Design review: a minibinder against a Rhizobiaceae antibiotic biosynthesis monooxygenase

A phenylalanine on a strand near the C-terminus marks this site on the target, an antibiotic biosynthesis monooxygenase from Rhizobiaceae.

Target sequence: MPHSSALPGNFHLADRPTVFRIDRFTCPRIHWPAFSEKLAFIDEELQQHPDCLLTRVAMTERDDLVYVVTLAEWISRDALLSAKREMAAAYADKGFDPQAFMAERGITGEFATFDTIGF

Starting binder, 76 residues: MKAAIFLDFFKDEEDEDDLQLLIVVEAEKKEEVARKIVEEVKRYRPGYKKARIRYYWFEEEGGKKVRKSKEEEVEL

Backbone model:
Amino acid sequence: MPHSSALPGNFHLADRPTVFRIDRFTCPRIHWPAFSEKLAFIDEELQQHPDCLLTRVAMTERDDLVYVVTLAEWISRDALLSAKREMAAAYADKGFDPQAFMAERGITGEFATFDTIGF
Amino acid sequence: MKAAIFLDFFKDEEDEDDLQLLIVVEAEKKEEVARKIVEEVKRYRPGYKKARIRYYWFEEEGGKKVRKSKEEEVEL
Repeated sequence: MPHSSALPGNFHLADRPTVFRIDRFTCPRIHWPAFSEKLAFIDEELQQHPDCLLTRVAMTERDDLVYVVTLAEWISRDALLSAKREMAAAYADKGFDPQAFMAERGITGEFATFDTIGF
Repeated sequence: MKAAIFLDFFKDEEDEDDLQLLIVVEAEKKEEVARKIVEEVKRYRPGYKKARIRYYWFEEEGGKKVRKSKEEEVEL
């Protein structure tokens, strides 16, 4: 059977799509100024990152909460993971604990990674 | 007093950051709420193999607020 020799039945790792990291936050209005400063810093870092193809931050207000979405497109999932490690190391070096920062201010969120798809 | 809960859900060793949640609850309910969310993810979002739960809260000790934290892992 010449068709069964060596031809792959699926395509692993041949070309990986870009990925989006999409973080959604809720932030008590009283803490928005401090939170927005952190978001601005991160957004500027991502704009300068060679593997980050796109970064956007959007918000809306409802009642006493600010709802924020941050969106970043990365050239690959591996690039995103590498950048996360770099940022975590930089935070530790500067003594900044983003989890404590958010917890102390009642900031909540959902953070997820999506594969870019075509149609 | 409030507590923050970070829940990280992993599909396999290949993807550490597939889904993360950060919620805020009353501190005395933090374990109950985390347990319910983990069970809901286990039941309705198949494919996750592990959850990491990190809790942050404050307690009063000697008239001052003291930050507390703990971490657990749960097989799904």

That residue is target Phe111. The binder's second strand runs alongside it, making backbone hydrogen bonds with target Gly109 and Phe111, while its other strands face the target segment from Asp97 to Glu104. Nothing here is measured in a lab: structures and outcomes alike are computed predictions. Each step mutates the parent sequence, meaning the best binder so far.

1. Introducing p.Asp15Glu + p.Leu22Pro into the binder lowers its predicted affinity. Binder Asp15 has no steady contact, but Leu22 rests against target Met102, Ile107, Thr108 and Phe111 and bonds to the Gly109 backbone. The variant cannot be placed reliably. Proline lacks an amide hydrogen, so broken strand pairing is a likely cause.

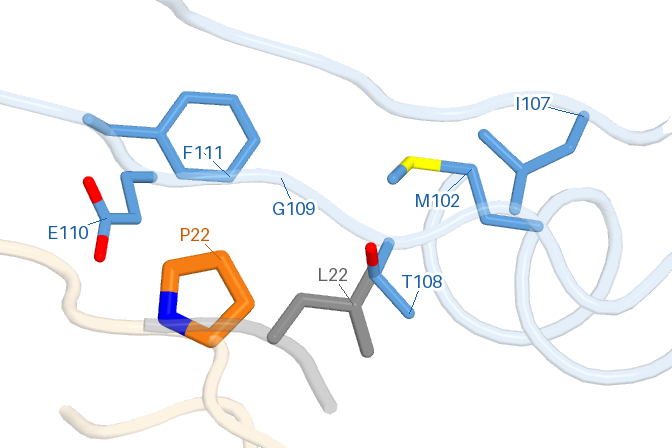
Binder p.Leu22Pro near target Met102, Gly109 and Phe111, with the old side chain gray, the new one orange and target residues blue. In every panel, a dashed line is a polar contact in that particular model; the discussion ignores those that don't recur across predictions.

2. The next mutation is p.Gln20Lys, and predicted affinity worsens. On the second strand, binder Gln20 hydrogen-bonds to target Arg21 and lies against Phe111. With lysine, no dependable complex emerges, plausibly because target Arg21 and nearby Lys84 repel the added positive charge.

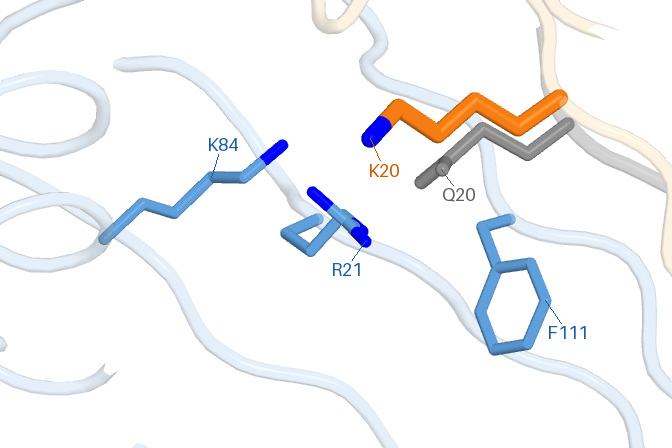
Binder p.Gln20Lys with target Arg21, Lys84 and Phe111.

3. The set p.Phe6Gln + p.Leu19Val + p.Leu22Met + p.Tyr56Lys leaves the modelled hold looser. In the parent sequence, Phe6 and Leu22 share target Met102, Leu19 meets target Glu110, and Tyr56 hydrogen-bonds to target Gln99. The variant's placement is uncertain, and no mutation can be singled out.

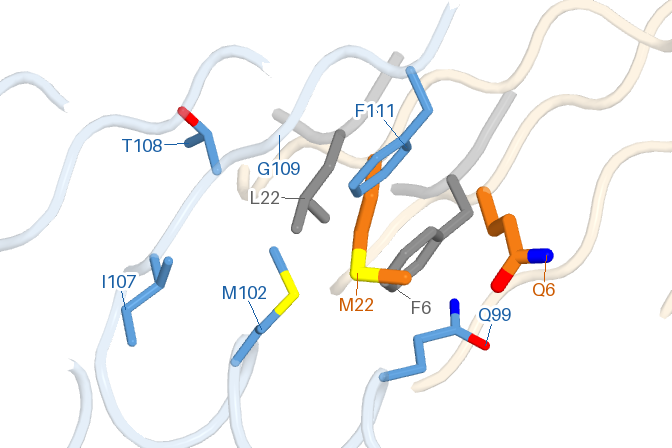
Binder p.Leu22Met + p.Phe6Gln with target Gln99, Met102 and Phe111.

4. For p.Asp18Asn + p.Phe58Asp, the computed verdict is an impaired binder. Binder Asp18 only grazes target residues 111 to 113, while Phe58 leans on target Glu104. Aspartate beside that glutamate could be repelled, though there is no trustworthy structure to check.

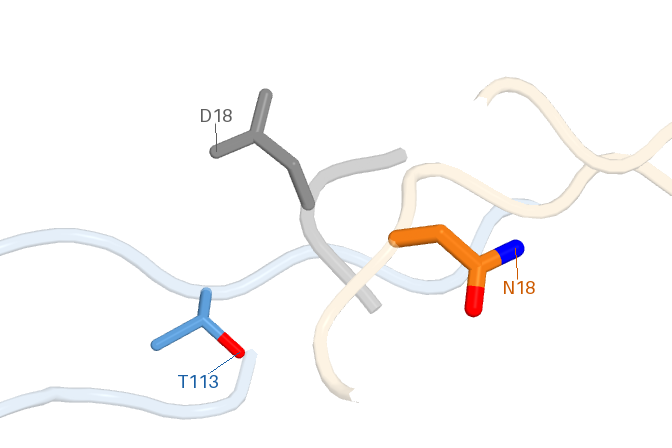
Binder p.Asp18Asn with target Thr113.

5. When introduced together, p.Phe6Ser + p.Asp18Ser + p.Val24Phe + p.Lys30Pro impair predicted binding. Serine removes the ring that covers target Gln99 and Met102, phenylalanine adds bulk by target Gly106 and Thr108, and proline may strain the binder's helix. No clear pose separates these possibilities. The starting design remains the parent sequence.

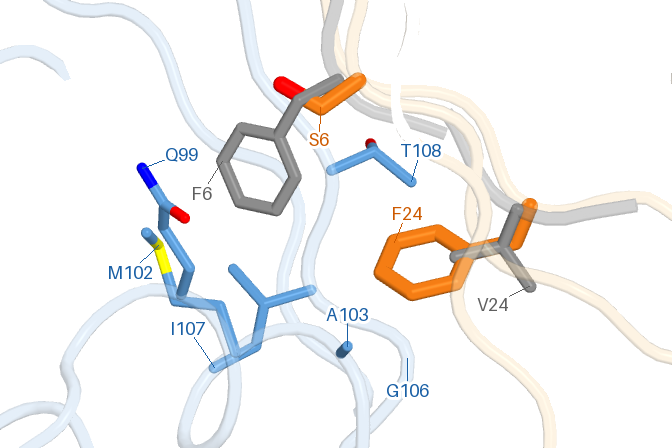
Binder p.Val24Phe + p.Phe6Ser, laid onto the earlier design's pose, with target Gln99, Met102, Gly106 and Thr108.

6. The predicted outcome for p.Val24Asp + p.Tyr56Met is a gain. On the third strand, binder Met56 trades tyrosine's hydrogen bond to target Gln99 for packing against Gln99 and Ala100. Binder Asp24 only brushes target Gly106 and Thr108, where valine sat snugly. Flexible, nonpolar methionine seems the likelier contributor, but is not isolated. Both mutations carry forward.

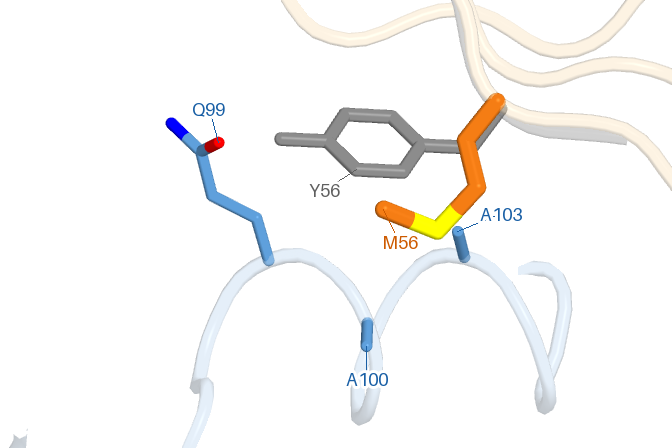
Binder p.Tyr56Met with target Gln99, Ala100 and Ala103.

7. Introducing p.Ala4Leu + p.Asp24Phe sharply lowers predicted affinity. Binder Ala4, on the first strand, fits against target Ala103, and position 24 faces target Gly106 and Thr108. Enlarging both may crowd the interface, although the variant gives no reliable geometry to confirm it.

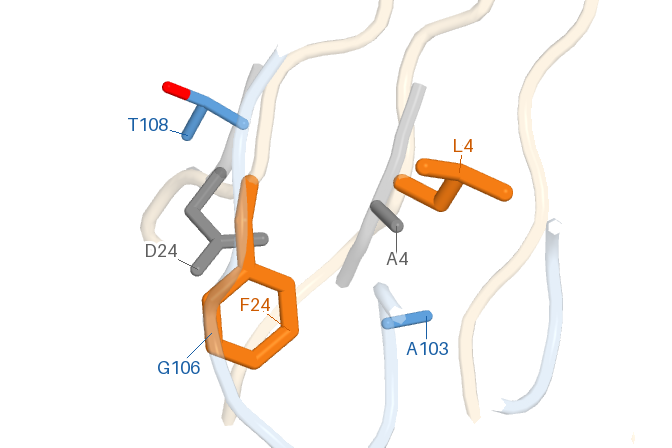
Binder p.Asp24Phe + p.Ala4Leu with target Ala103, Gly106 and Thr108.

8. Next comes p.Phe6Asn + p.Leu22Glu + p.Ile23Leu + p.Arg67Met, and predicted affinity worsens greatly. Binder positions 6, 23 and 67 keep their partners, and Arg54 gains contact with target Gln99. Binder Glu22 retains the backbone bond and reaches target Gln99, but loses Ile107. A charge against nonpolar target Met102 may be costly, as may losing the aromatic ring.

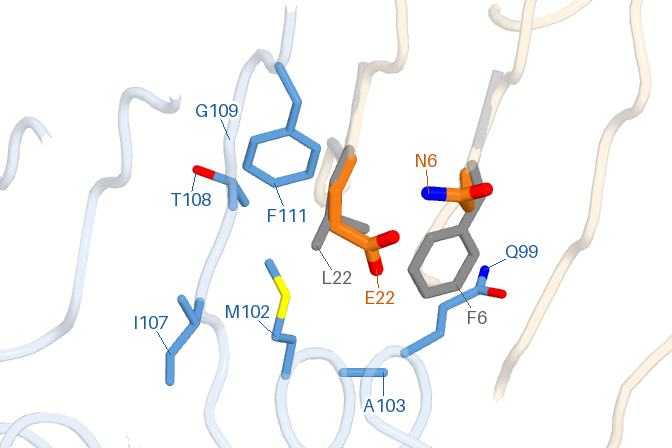
Binder p.Leu22Glu + p.Phe6Asn with target Gln99, Met102 and Ile107.

9. The mutation p.Asp17Pro leaves the modelled hold tighter. This binder loop position gives up its salt bridge to target Lys84, and neighbouring Glu16 and Asp18 lose theirs to target Arg85 and Arg77. The contacts do not explain the gain; proline may stiffen the approach to the second strand. Pro17 is kept.

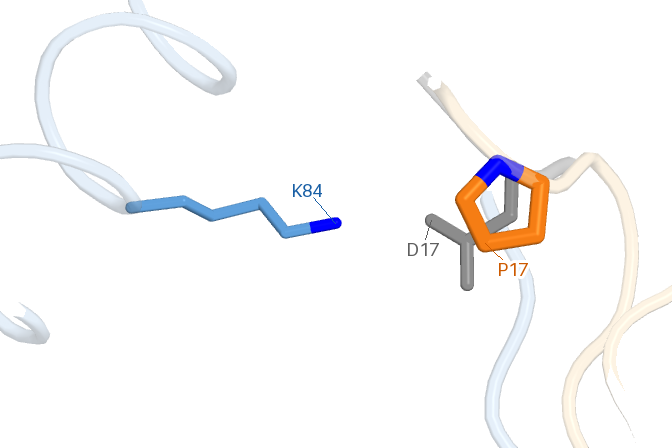
Binder p.Asp17Pro with target Lys84.

10. For p.Phe6Trp + p.Arg67Leu, the computed verdict is an improved binder. The larger ring extends binder position 6 from target Gln99 to Met102 and Phe111 as well. On the fourth strand, Leu67 just skims target Ala100, and the salt bridge to target Asp97 passes from binder Arg67 to Arg54. Binder Asp24 settles against target Thr108, while Met56 leaves target Ala100. Either mutation could help, and both are kept.

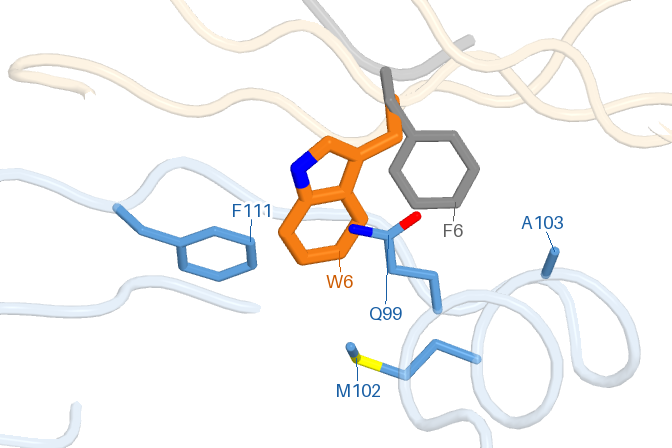
Binder p.Phe6Trp with target Gln99, Met102 and Phe111.

11. When introduced together, p.Glu16Phe + p.Leu22Met + p.Arg54Lys + p.Leu67Phe have little effect on predicted binding. Binder positions 16 and 54 lose salt bridges to target Lys84, Arg85 and Asp97. Binder Met22 swaps target Ile107 for Ala103, and binder Phe67 sits against target Ala100. New packing may offset the lost charge pairs. The parent sequence stands.

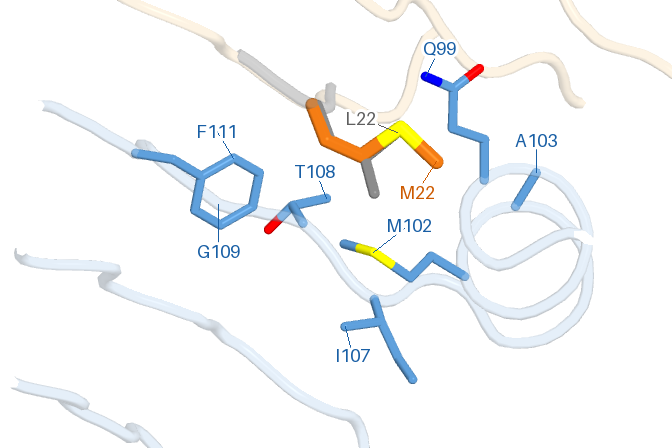
Binder p.Leu22Met with target Met102, Ala103 and Ile107.

12. The predicted outcome for p.Asp24Leu + p.Arg52Lys is a wash. Binder Leu24 meets target Gly106 and Thr108 as aspartate does, suggesting that charge matters little there. Binder position 52 has no lasting contact either way. The pair is not adopted at this step.

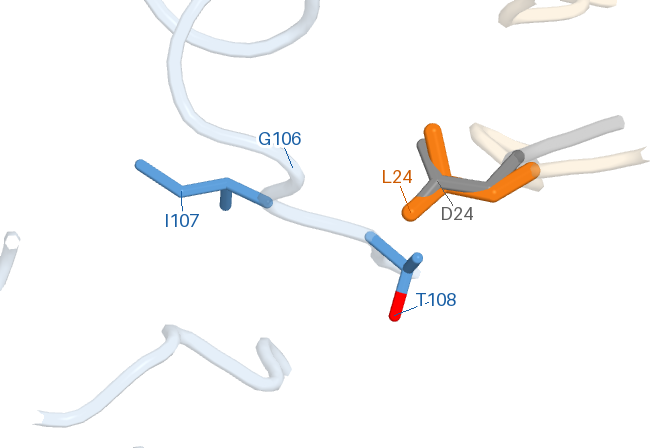
Binder p.Asp24Leu with target Gly106, Ile107 and Thr108.

13. Introducing p.Glu16Asp + p.Gln20Arg + p.Asp24Glu + p.Met56Pro lowers predicted affinity steeply. Binder Arg20 loses the hydrogen bond to target Arg21, Asp16 misses target Arg85, and Glu24 loosens from target Gly106 and Thr108. Binder Pro56 abandons target Gln99 and Ala103, while binder Ala4 and Trp6 also shed packing. Charge repulsion and a distorted third strand are both plausible causes.

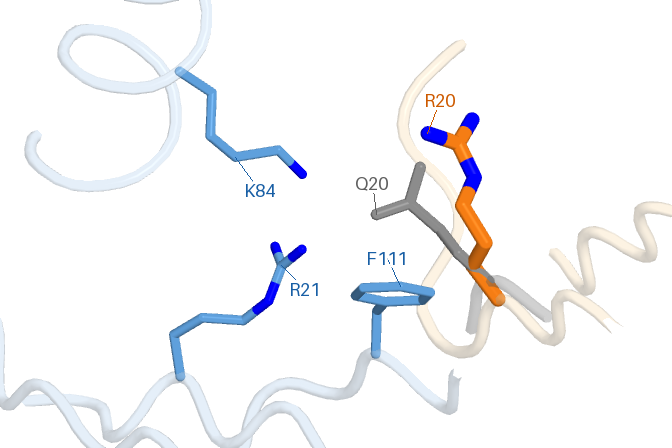
Binder p.Gln20Arg with target Arg21, Lys84 and Phe111.

14. Next comes p.Asp8Ala + p.Gln20Glu + p.Asp24Leu + p.Arg52Lys, and predicted affinity improves. The last two are neutral together in step 12, and binder position 8 has no steady contact, so Glu20 is the likeliest contributor. It replaces a hydrogen bond with salt bridges to target Arg21 and Lys84. Binder Glu14 also engages target Arg77 and Leu81. Against that, binder Lys11 nears the like-charged Arg77, and binder Trp6 and Glu16 lose some contacts. All four mutations carry forward.

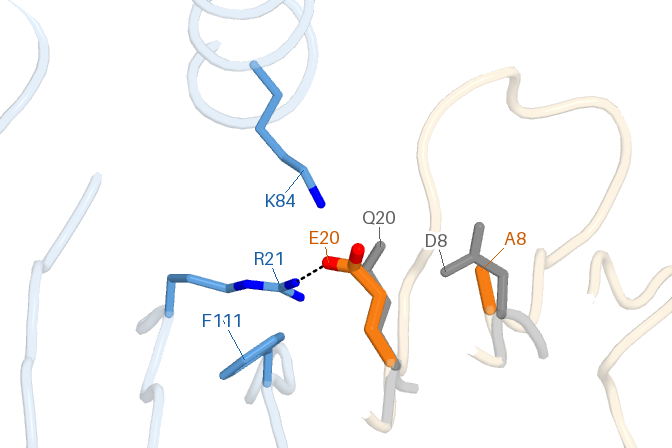
Binder p.Gln20Glu + p.Asp8Ala with target Arg21, Lys84 and Phe111.

15. The pair p.Asp15Glu + p.Leu67Arg leaves the modelled hold much looser. Binder Glu15 loses aspartate's salt bridge to target Arg85, and binder Glu14 disengages from target Arg77 and Leu81. Binder Arg67 exchanges packing against target Ala100 for a salt bridge with Glu104, which apparently cannot compensate.

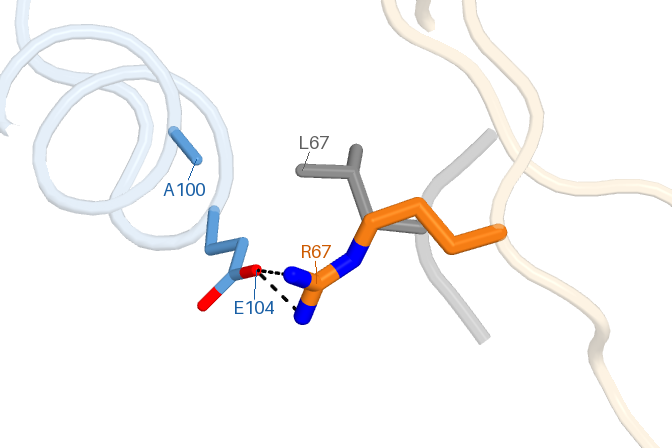
Binder p.Leu67Arg with target Ala100 and Glu104.

16. For p.Met56Ser + p.Leu67Met, the computed verdict is a badly impaired binder. Serine seems too short to replace methionine against target Gln99 and Ala103. Binder Met67 spreads from target Ala100 onto Ala103 and Glu104, and binder Glu16 regains its salt bridge to target Lys84, but the Glu14 contacts again disappear.

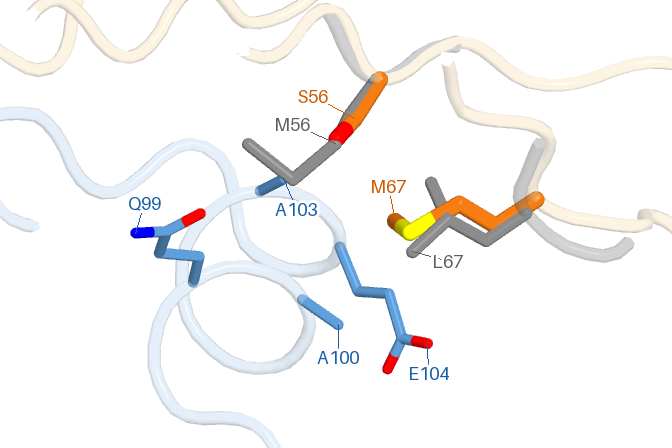
Binder p.Leu67Met + p.Met56Ser with target Gln99, Ala100, Ala103 and Glu104.

17. When introduced together, p.Asp18Ser + p.Glu20Asn severely impair predicted binding. Binder Ser18 loses the salt bridge to target Arg77 and hydrogen bonds to Arg21 and Thr113. Binder Asn20 stays on target Phe111 but no longer bridges to Arg21 and Lys84, and binder Glu14 lets go. This basic patch appears to need acidic partners.

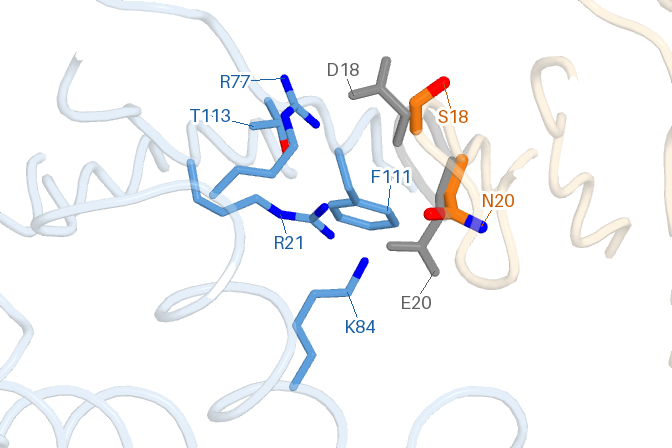
Binder p.Glu20Asn + p.Asp18Ser with target Arg21, Arg77 and Lys84.

18. The predicted outcome for p.Asp18Tyr + p.Arg54Asn is a large loss. Binder Tyr18 keeps the backbone bond to target Thr113 but merely leans on Arg77. Binder Asn54 holds target Gln99 but not Asp97, and binder Glu14 detaches. The missing salt bridges probably outweigh the packing that binder Trp6 recovers.

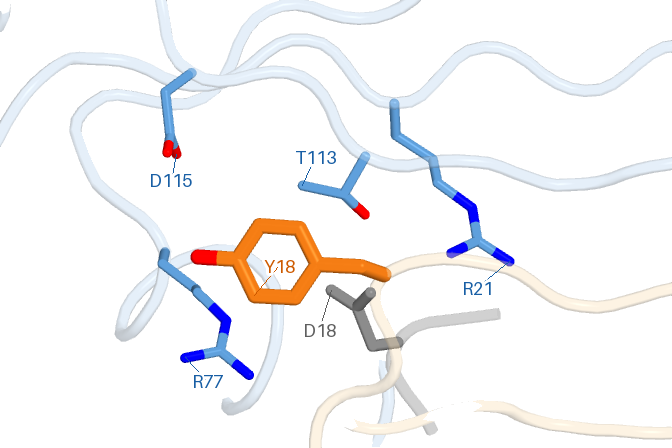
Binder p.Asp18Tyr with target Arg21, Arg77, Thr113 and Asp115.

The best design is the one from step 14, predicted to be far better than the start and with a confidently modelled interface. It carries p.Phe6Trp + p.Asp8Ala + p.Asp17Pro + p.Gln20Glu + p.Val24Leu + p.Arg52Lys + p.Tyr56Met + p.Arg67Leu.

Final sequence: MKAAIWLAFFKDEEDEPDLELLILVEAEKKEEVARKIVEEVKRYRPGYKKAKIRYMWFEEEGGKKVLKSKEEEVEL

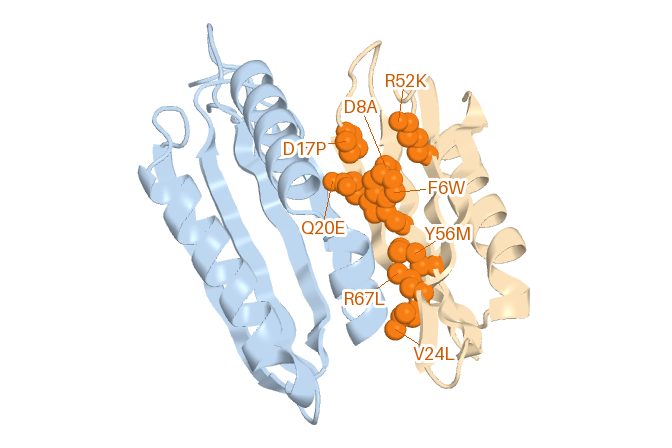
The final complex, with the target pale blue, the binder pale orange and side chains that differ from the start as orange spheres.

The predictions favor a binder strand whose positions 18, 20 and 22 pair with the backbone of target Thr113, Phe111 and Gly109. At one end they favor acids: binder Asp18 and Glu20, supported by Glu14 and Asp15, face target Arg21, Arg77, Lys84 and Arg85. Proline at binder position 17 is the only gain shown by a lone mutation, so the other preferences rest largely on combinations.

Toward the target helix, the predictions favor nonpolar binder side chains: leucine or perhaps methionine at 22, an aromatic ring at 6, methionine at 56 and leucine at 67. Beside them, binder Arg54 pairs with target Asp97. Binder position 24 accepts aspartate or leucine. The clearest thing to avoid is positive charge at 20. Also suspect are removing the acid at 18, proline within the strands, polar replacements at 6, 22 or 56, and added bulk such as leucine at 4 or phenylalanine at 24.